# Recognition of a Head-Closure Protein by a Nanobody

An arginine projects from a strand of the head-closure protein of an unclassified Caudoviricetes phage. Two acidic side chains of the starting nanobody pair with it, and a phenylalanine rests against it. The effect of each edit is inferred from the quality of a predicted interface, so structures and outcomes alike are computed, not measured.

Target: MASKIIVFTGAVAAKDFISPRLPSFATRGIVSQTFFSDEAMKTAVYPTAGTVTYTGSEDGFNYGSLDDSAVDPKTGNYKRASWQLGAIAYIKATMAGITGATHFRIVIAVSD

Starting nanobody: QVQLQESGGGLVQPGGSLRLSCAASGFTFSDYAMSWVRQAPGEGREWVSYIFQPGDEKYYADSVKGRFTIARDNVKNTLYLLMDSLKSDDTAVYYCARPKSRKYYYIDDFDNFVWGQGTQVTVSS

Computed backbone of the complex, before any changes:
């Protein structure tokens, strides 16, 4: 059994967050996202608006939808999506229009 | 300035339990995620467990899931690892670790961490 965990954190921003190349064993993925009102990420909040969209790529250039790709930040501080990754080598999180939070944490766990 | 001091290691029989502690000083403990990493004799370091600042999310290596529990006390500035159902292949030096930054990282990219001195755990009959 093998696994790898990728953490993205920072100030909320309208931009893409792209994983390093995933290990070859990575055939399943789970994502968790949490938003905060502070830089130290101690006070979790629900955003009032915005989206995070997850896509995958085999080559790092052409990105398409993952199964269960929609994660609505307004519905929880901790939200899971489950993915079958197949030949996906990169995962991209696209964050847009987040309001009511200043900072975020996205955790992507991949496994066989 | 940053200091991480592990304790609670020792000799234990298979199936036994231990609680490791890590006393943190020289930084605002509650501002940082924390990690346990172990190194068995003659092997590379292996990430064991990870806990985020409020204690809201916890992650475990597959080799310890269901047996080990990570916890933190942000009032006492202390990180814990509760180890149950210990096996001989859990024998290792266990290190407390803190990320150098709160930014992007793999949790097993060990160059991006500040380390304690370690505590020895030996599981043997």
């Amino acid at each position: 059994m093998a696994s790898k965990i990728i953490v993205f954190t920072g100030a909320v921003a309208a931009k893409d967050f792209i994983s390093p190349r995933l290990p070859s064993f990575a055939t399943r993925g789970i994502v968790s996202q949490t938003f905060f009102s502070d830089e130290a990420m101690k006070t979790a909040v629900y955003p009032t608006a915005g989206t995070v969209t997850y896509t995958g790529s085999e080559d790092g250039f052409n990105y398409g939808s993952l199964d269960d790709s929609a994660v609505d930040p307004k519905t929880g501080n901790y939200k899971r999506a489950s993915w079958q990754l197949g030949a996906i080598a990169y995962i991209k999180a696209t964050m847009a229009g987040i309001t009511g939070a200043t900072h975020f944490r996205i955790v992507i766990a991949v496994s066989d | 300035q940053v200091q991480l001091q592990e304790s609670g290691g020792g000799l234990v029989q298979p199936g036994g339990s231990l609680r490791l502690s890590c006393a943190a000083s020289g930084f605002t403990f509650s501002d940082y995620a924390m990690s346990w990493v172990r190194q068995a004799p003659g092997e590379g370091r292996e990430w064991v467990s990870y806990i985020f600042q409020p204690g809201d999310e916890k992650y475990y290596a597959d080799s310890v899931k269901g047996r080990f529990t990570i916890a933190r006390d942000n009032v006492k500035n202390t990180l814990y690892l509760l180890m149950d159902s210990l096996k001989s292949d859990d024998t290792a030096v266990y290190y407390c670790a803190r990320p150098k930054s709160r930014k992007y990282y793999y949790i097993d990219d060990f160059d991006n961490f500040v380390w304690g001195q370690g505590t020895q755990v030996t599981v043997s009959s």

Numbering is sequential along each chain. The arginine, target Arg105, faces the binder's CDR2 loop. CDR1 meets target Ala40 and Lys42, while CDR3 forms backbone hydrogen bonds along the target strand from Lys4 to Thr9. Every edit is made in the binder, on the best design so far, called the parent.

## p.Tyr59Arg

The p.Tyr59Arg edit is predicted to impair binding. In the parent, this CDR2 tyrosine lies against target Ile5 and Val107. A charged group probably suits those nonpolar side chains poorly, although the design yields no reliable pose to inspect.

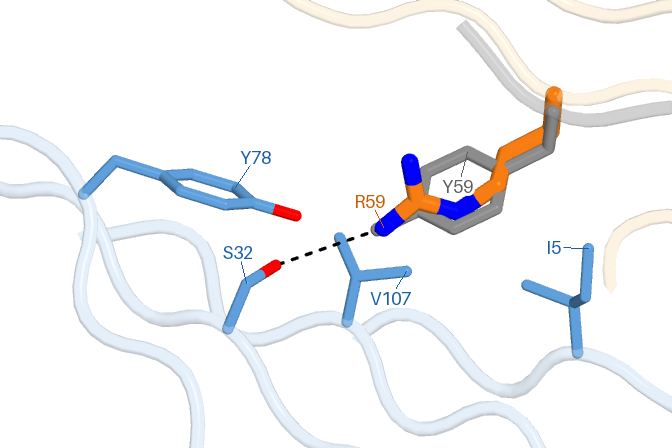
The p.Tyr59Arg edit, with the old side chain gray, the new one orange, and target Ile5, Ser32, Tyr78 and Val107 blue. The close-ups each come from a single predicted structure, whose polar contacts are dashed; only those that persist from model to model count as bonds in the text.

## p.Tyr106Ile

With p.Tyr106Ile, the design ranks lower. The CDR3 tyrosine touches target Lys4, Ile6 and Pro20, whereas isoleucine misses Ile6, perhaps for lack of reach. Binder Ser30 gains a hydrogen bond to target Lys42, but binder Gln53 loses one to the target's Ala40 backbone.

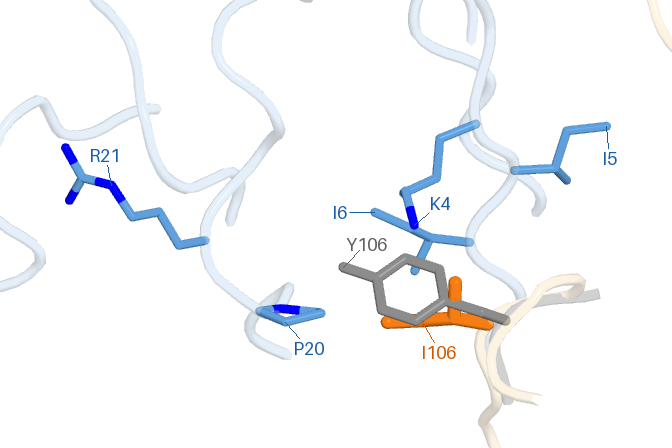
The p.Tyr106Ile edit beside target Lys4, Ile6 and Pro20.

## p.Tyr59Ala

The p.Tyr59Ala design underperforms in silico. Its placement is uncertain, but a methyl group is unlikely to cover target Ile5 and Val107 as the ring does. The starting nanobody remains the parent.

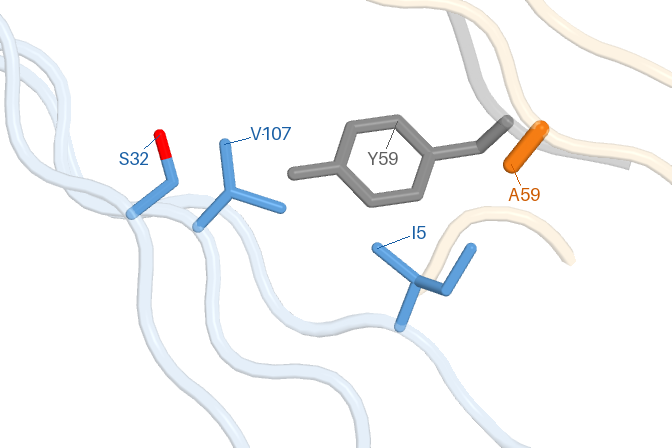
The p.Tyr59Ala edit with target Ile5, Ser32 and Val107.

## p.Ser101Asp

The p.Ser101Asp edit is predicted to improve binding and is carried forward. Neither residue at this CDR3 position makes lasting contact with the target. Nearby, binder Lys103 gains a backbone hydrogen bond with target Thr9, suggesting an indirect effect on loop shape.

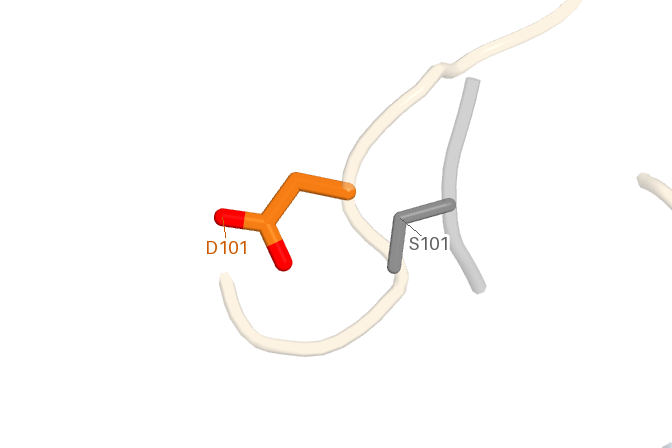
The p.Ser101Asp edit, with no target residue near enough to draw.

## p.Pro54Ile and p.Asp111Glu

Together, p.Pro54Ile and p.Asp111Glu rank higher, and both are kept. In CDR2, proline only grazes target Met41, Lys42 and Arg105, while isoleucine settles against Lys42. Binder position 111 has no stable target contact before or after, and the bond from binder Lys103 to target Thr9 disappears. This comparison cannot apportion the credit.

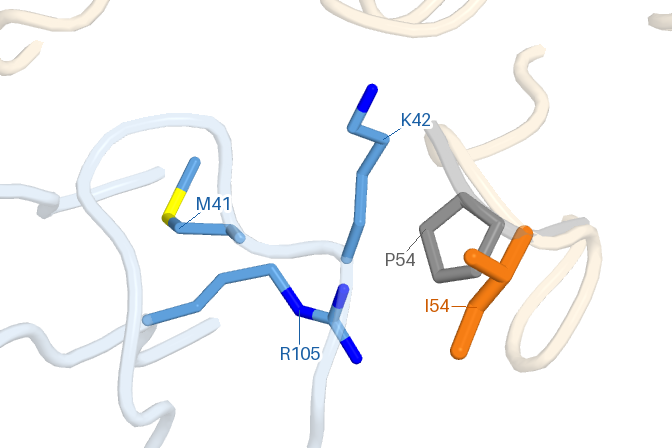
The p.Pro54Ile edit beside target Met41, Lys42 and Arg105.

## p.Phe52Tyr and p.Tyr105His

Combining p.Phe52Tyr with p.Tyr105His is predicted to impair binding severely. The parent's Phe52 sits against target Val7, Arg105 and Val107, and its Tyr105 holds target Val7 through packing and a backbone hydrogen bond. Both replacements are more polar, but no dependable pose emerges and neither can be singled out.

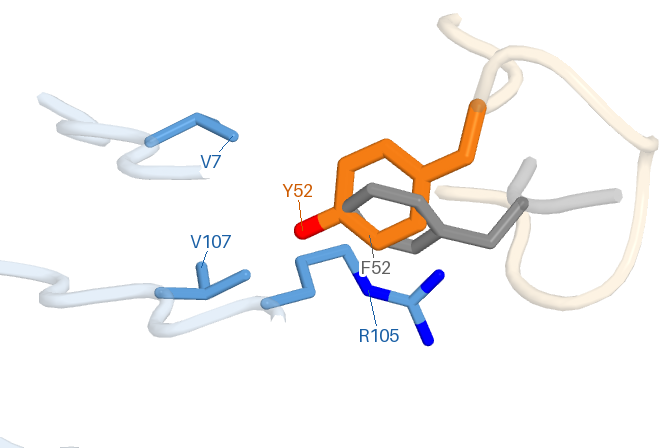
The p.Phe52Tyr edit among target Val7, Arg105 and Val107.

## p.Glu57Trp

The p.Glu57Trp design ranks far lower. In the parent, this CDR2 glutamate hydrogen-bonds to target Ser32 and forms salt bridges with target Arg80 and Arg105. The new complex cannot be modelled with confidence; presumably a bulky, neutral ring is a poor substitute for a carboxylate between two arginines.

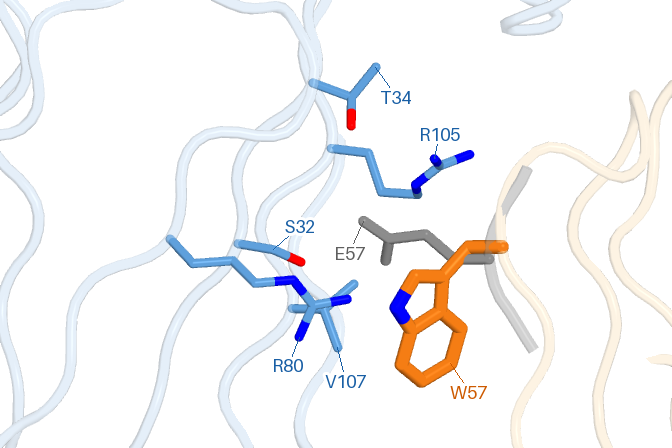
The p.Glu57Trp edit with target Ser32, Arg80 and Arg105.

## p.Asp31Asn

With p.Asp31Asn, the design outperforms the parent in silico and replaces it. This CDR1 position stays against target Ala40 while trading a salt bridge with target Lys42 for a hydrogen bond, so its charge appears dispensable. In CDR3, Lys103 takes over from Arg102 in bonding to target Thr9, which may contribute.

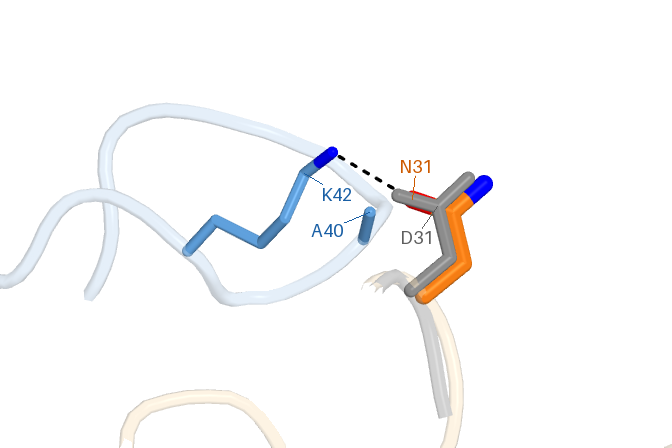
The p.Asp31Asn edit beside target Ala40 and Lys42.

## p.Tyr59Gln and p.Arg102Tyr

The pair p.Tyr59Gln and p.Arg102Tyr ranks far lower, with no trustworthy pose. The parent's Tyr59 covers target Ile5 and Val107, while its Arg102 merely brushes target Thr9. Losing the ring at 59 would fit the earlier results, though either edit could be responsible.

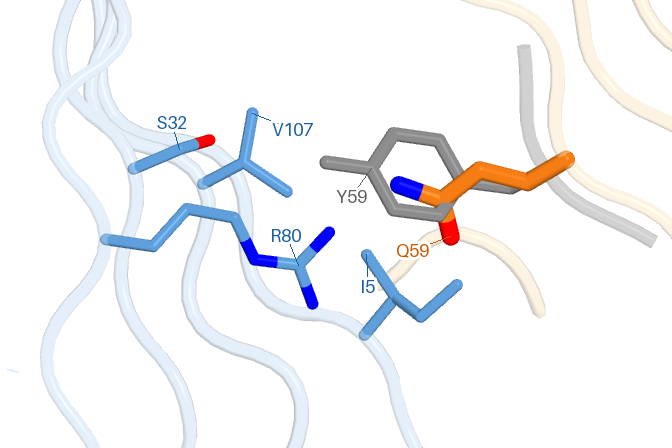
The p.Tyr59Gln edit with target Ile5, Ser32, Arg80 and Val107.

## p.Ile54Asp

The p.Ile54Asp edit is predicted to impair binding. Packing against target Lys42 gives way to a glancing contact with target Arg105. Binder Asp56 loses its salt bridge to that arginine and binder Gln53 leaves target Met41, although binder Tyr104 gains target Pro20. Another carboxylate may unsettle this already acidic loop.

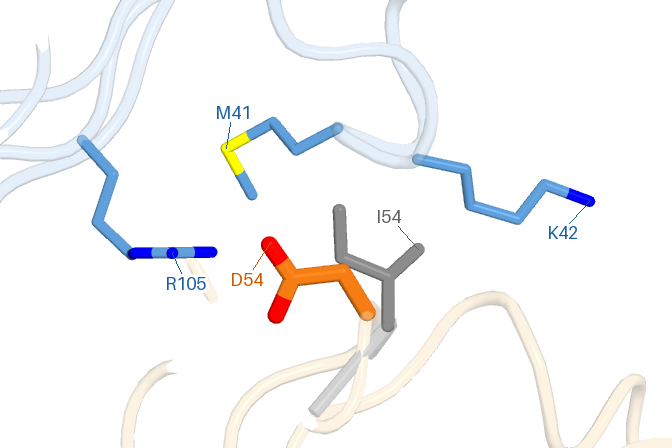
The p.Ile54Asp edit near target Met41, Lys42 and Arg105.

## p.Ile107Tyr

The p.Ile107Tyr design underperforms by a wide margin in silico. The CDR3 isoleucine both rests on target Ile5 and pairs with its backbone. Tyrosine may be too large to preserve that pairing, but the resulting structure is too uncertain to tell.

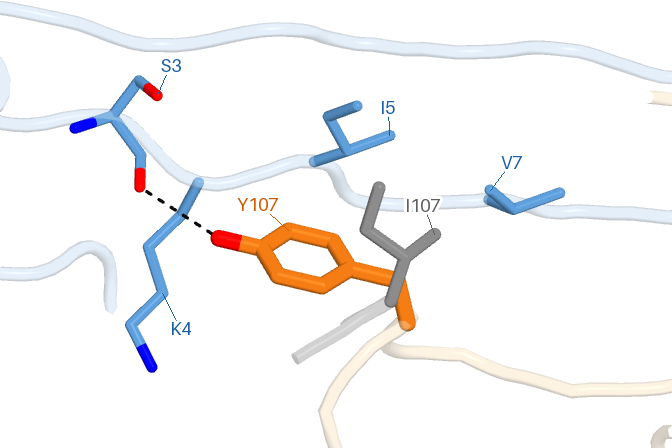
The p.Ile107Tyr edit alongside target Ser3, Lys4, Ile5 and Val7.

## p.Asn31Arg and p.Tyr59Trp

A design carrying p.Asn31Arg and p.Tyr59Trp ranks far lower. Arginine keeps target Ala40 and exchanges the hydrogen bond to target Lys42 for a salt bridge with target Glu39. Tryptophan retains target Ile5 and Val107 and adds Ile30 and Ala109. However, binder Ser30 and Gln53 lose their hydrogen bonds to target Lys42 and Ala40, respectively. These losses may outweigh the added contacts, with neither edit isolated as the cause.

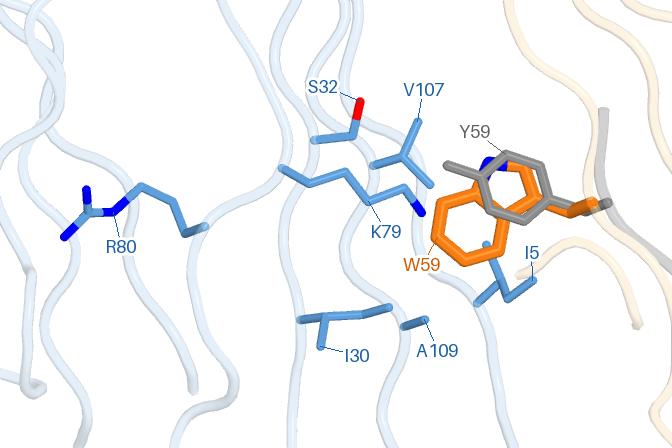
The p.Tyr59Trp edit among target Ile5, Ile30, Val107 and Ala109.

## p.Ile54Pro

The reversion p.Ile54Pro is predicted to impair binding sharply. Both residues touch target Lys42, and binder Tyr104 even gains target Pro20, so the contacts do not explain the result. With binder Glu111 unchanged, the comparison does show that Ile54 matters in this parent.

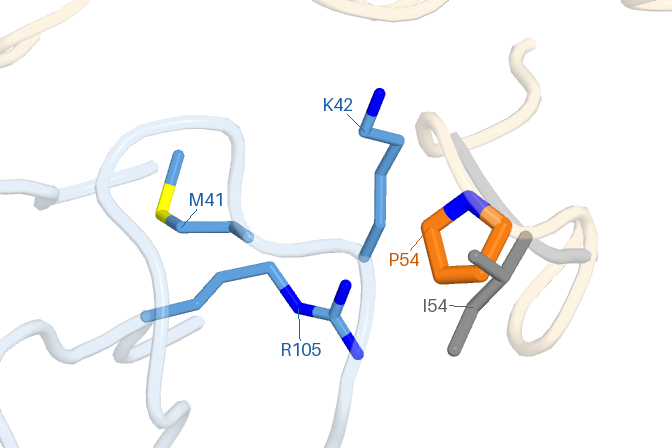
The p.Ile54Pro edit beside target Met41, Lys42 and Arg105.

## p.Asp56Gln and p.Glu57Val

Made together, p.Asp56Gln and p.Glu57Val greatly underperform in silico. Both salt bridges to target Arg105 vanish, as does the hydrogen bond to target Ser32, and neither new residue finds a steady partner. Binder Phe52 and Gln53 also slip off target Val7 and Met41, respectively. New contacts, including a hydrogen bond from binder Gln53 to target Arg105, apparently cannot replace the charge pairing.

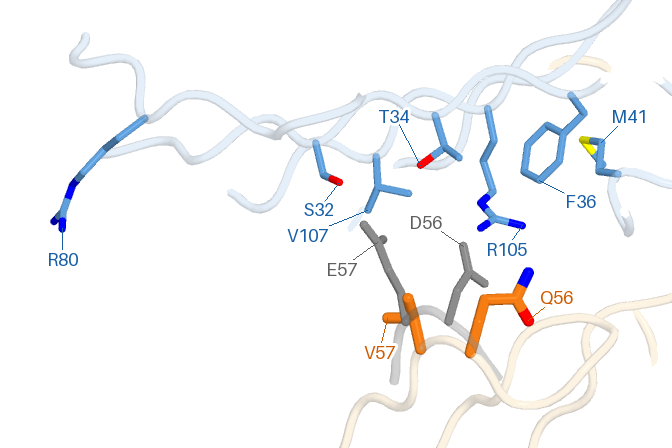
The p.Asp56Gln and p.Glu57Val edits with target Ser32, Arg80 and Arg105.

## p.Tyr104Met

The p.Tyr104Met edit is predicted to improve binding and joins the parent. The CDR3 tyrosine contacts target Phe8 and Phe17; methionine keeps Phe8 and exchanges Phe17 for target Ile18, Ser19 and Pro20. A flexible nonpolar chain plausibly follows this surface better than a rigid ring.

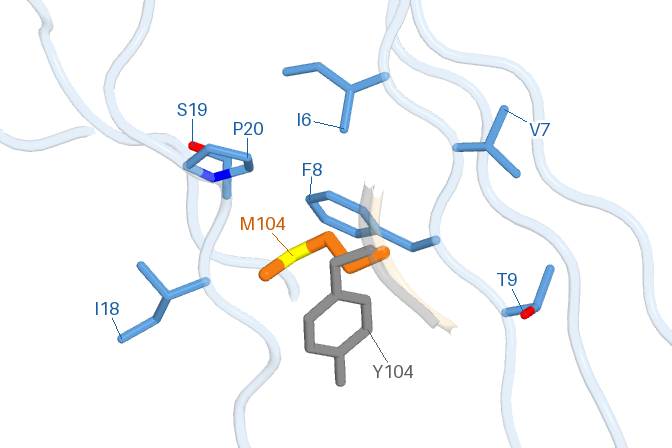
The p.Tyr104Met edit among target Phe8, Ile18, Ser19 and Pro20.

## p.Phe52Tyr

On its own, p.Phe52Tyr ranks far lower, and the nanobody cannot be placed reliably. The only addition is a hydroxyl, which suggests that phenylalanine's seat against target Val7, Arg105 and Val107 lacks room or a partner for a polar group.

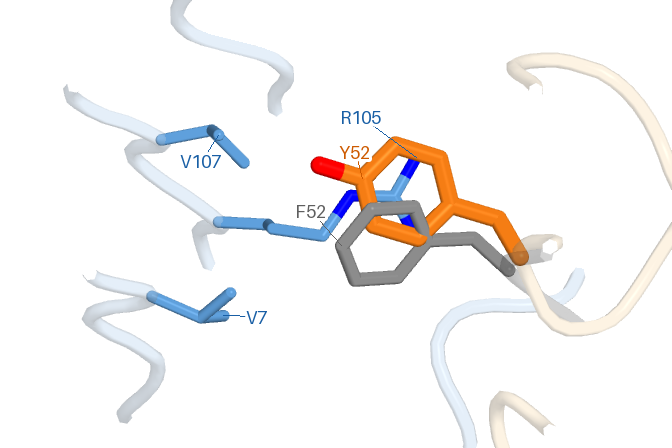
The p.Phe52Tyr edit with target Val7, Arg105 and Val107.

## p.Ser30Asp

The p.Ser30Asp design ranks about level with the parent and is not adopted. A hydrogen bond to target Lys42 becomes a salt bridge with added packing. The cost of stripping water from the charges may cancel their attraction.

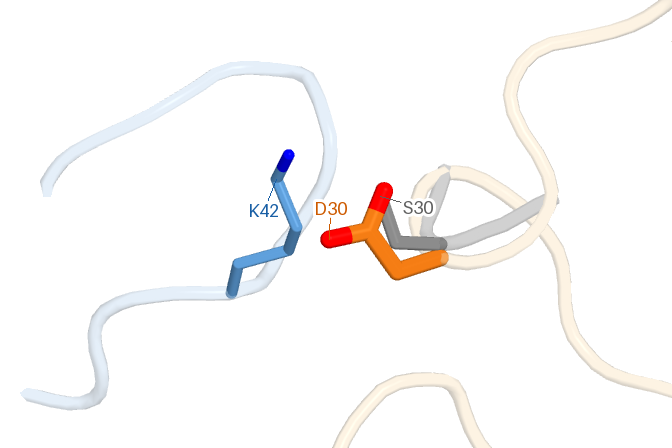
The p.Ser30Asp edit beside target Lys42.

## p.Phe52Asp

The p.Phe52Asp edit is predicted to impair binding greatly, leaving no credible pose. Aspartate could in principle pair with target Arg105, but it probably cannot replace the ring's nonpolar contact with target Val7 and Val107.

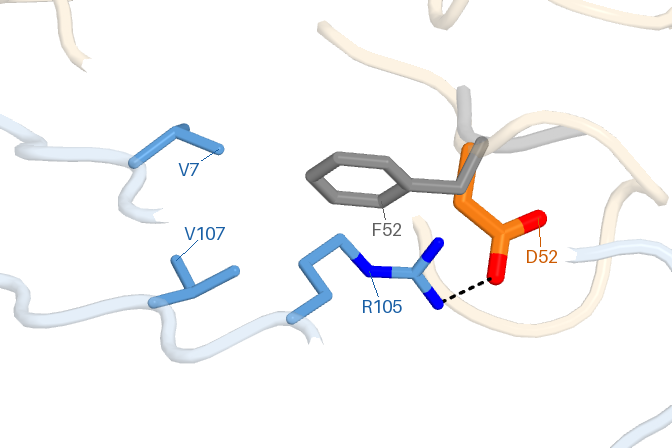
The p.Phe52Asp edit near target Val7, Arg105 and Val107.

## p.Tyr106Val

With p.Tyr106Val, the design ranks far lower. In this parent, tyrosine spans target Lys4, Ile6, Pro20 and Pro23 and hydrogen-bonds to the target's Arg21 backbone. Valine reaches only Lys4. Binder Met104 and Asp108 also lose some packing, though binder Arg102 regains its bond to target Thr9. Like isoleucine, valine seems too short to bridge strand and loop.

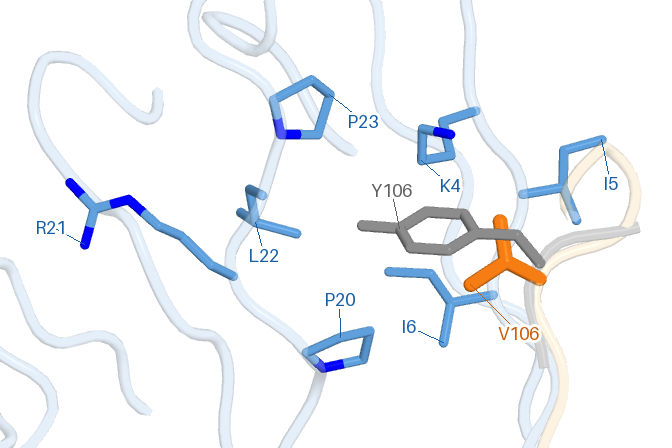
The p.Tyr106Val edit with target Lys4, Ile6, Pro20, Arg21 and Pro23.

## The resulting nanobody

The best design carries p.Asp31Asn, p.Pro54Ile, p.Ser101Asp, p.Tyr104Met and p.Asp111Glu. It ranks far higher than the start, and its interface is predicted with confidence.

Final sequence: QVQLQESGGGLVQPGGSLRLSCAASGFTFSNYAMSWVRQAPGEGREWVSYIFQIGDEKYYADSVKGRFTIARDNVKNTLYLLMDSLKSDDTAVYYCARPKDRKMYYIDDFENFVWGQGTQVTVSS

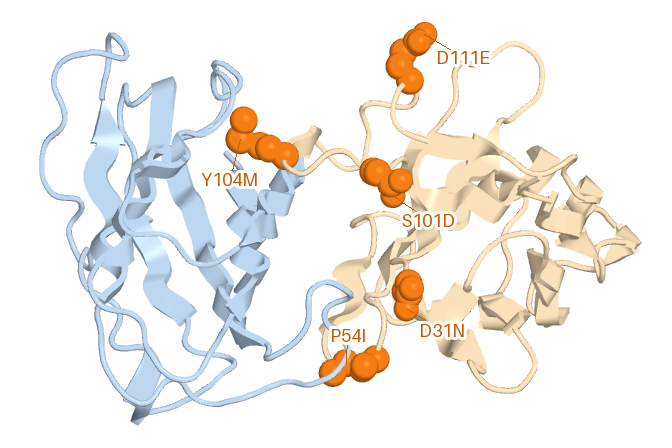
The whole final complex, with the target pale blue, the binder pale orange and side chains that differ from the start as orange spheres.

## What this target wants from a binder

In CDR2, the predictions favor acids at 56 and 57 facing target Arg105, phenylalanine at 52 against target Val7 and Val107, tyrosine at 59 over target Ile5, and isoleucine at 54 beside target Lys42. In CDR1, neutral hydrogen-bonding residues at 30 and 31 suffice for that lysine; salt bridges bring no predicted gain.

In CDR3, they favor backbone pairing of binder residues 103, 105 and 107 with target Thr9, Val7 and Ile5. The preferred side chains are a flexible methionine at 104, a long-reaching tyrosine at 106 and an aliphatic isoleucine at 107, with aspartate at 101 apparently helping indirectly.

The predictions disfavor polar groups at binder position 52, proline or aspartate at 54, loss of the CDR2 acids, replacement of Tyr59, short branched residues at 106 and tyrosine at 107.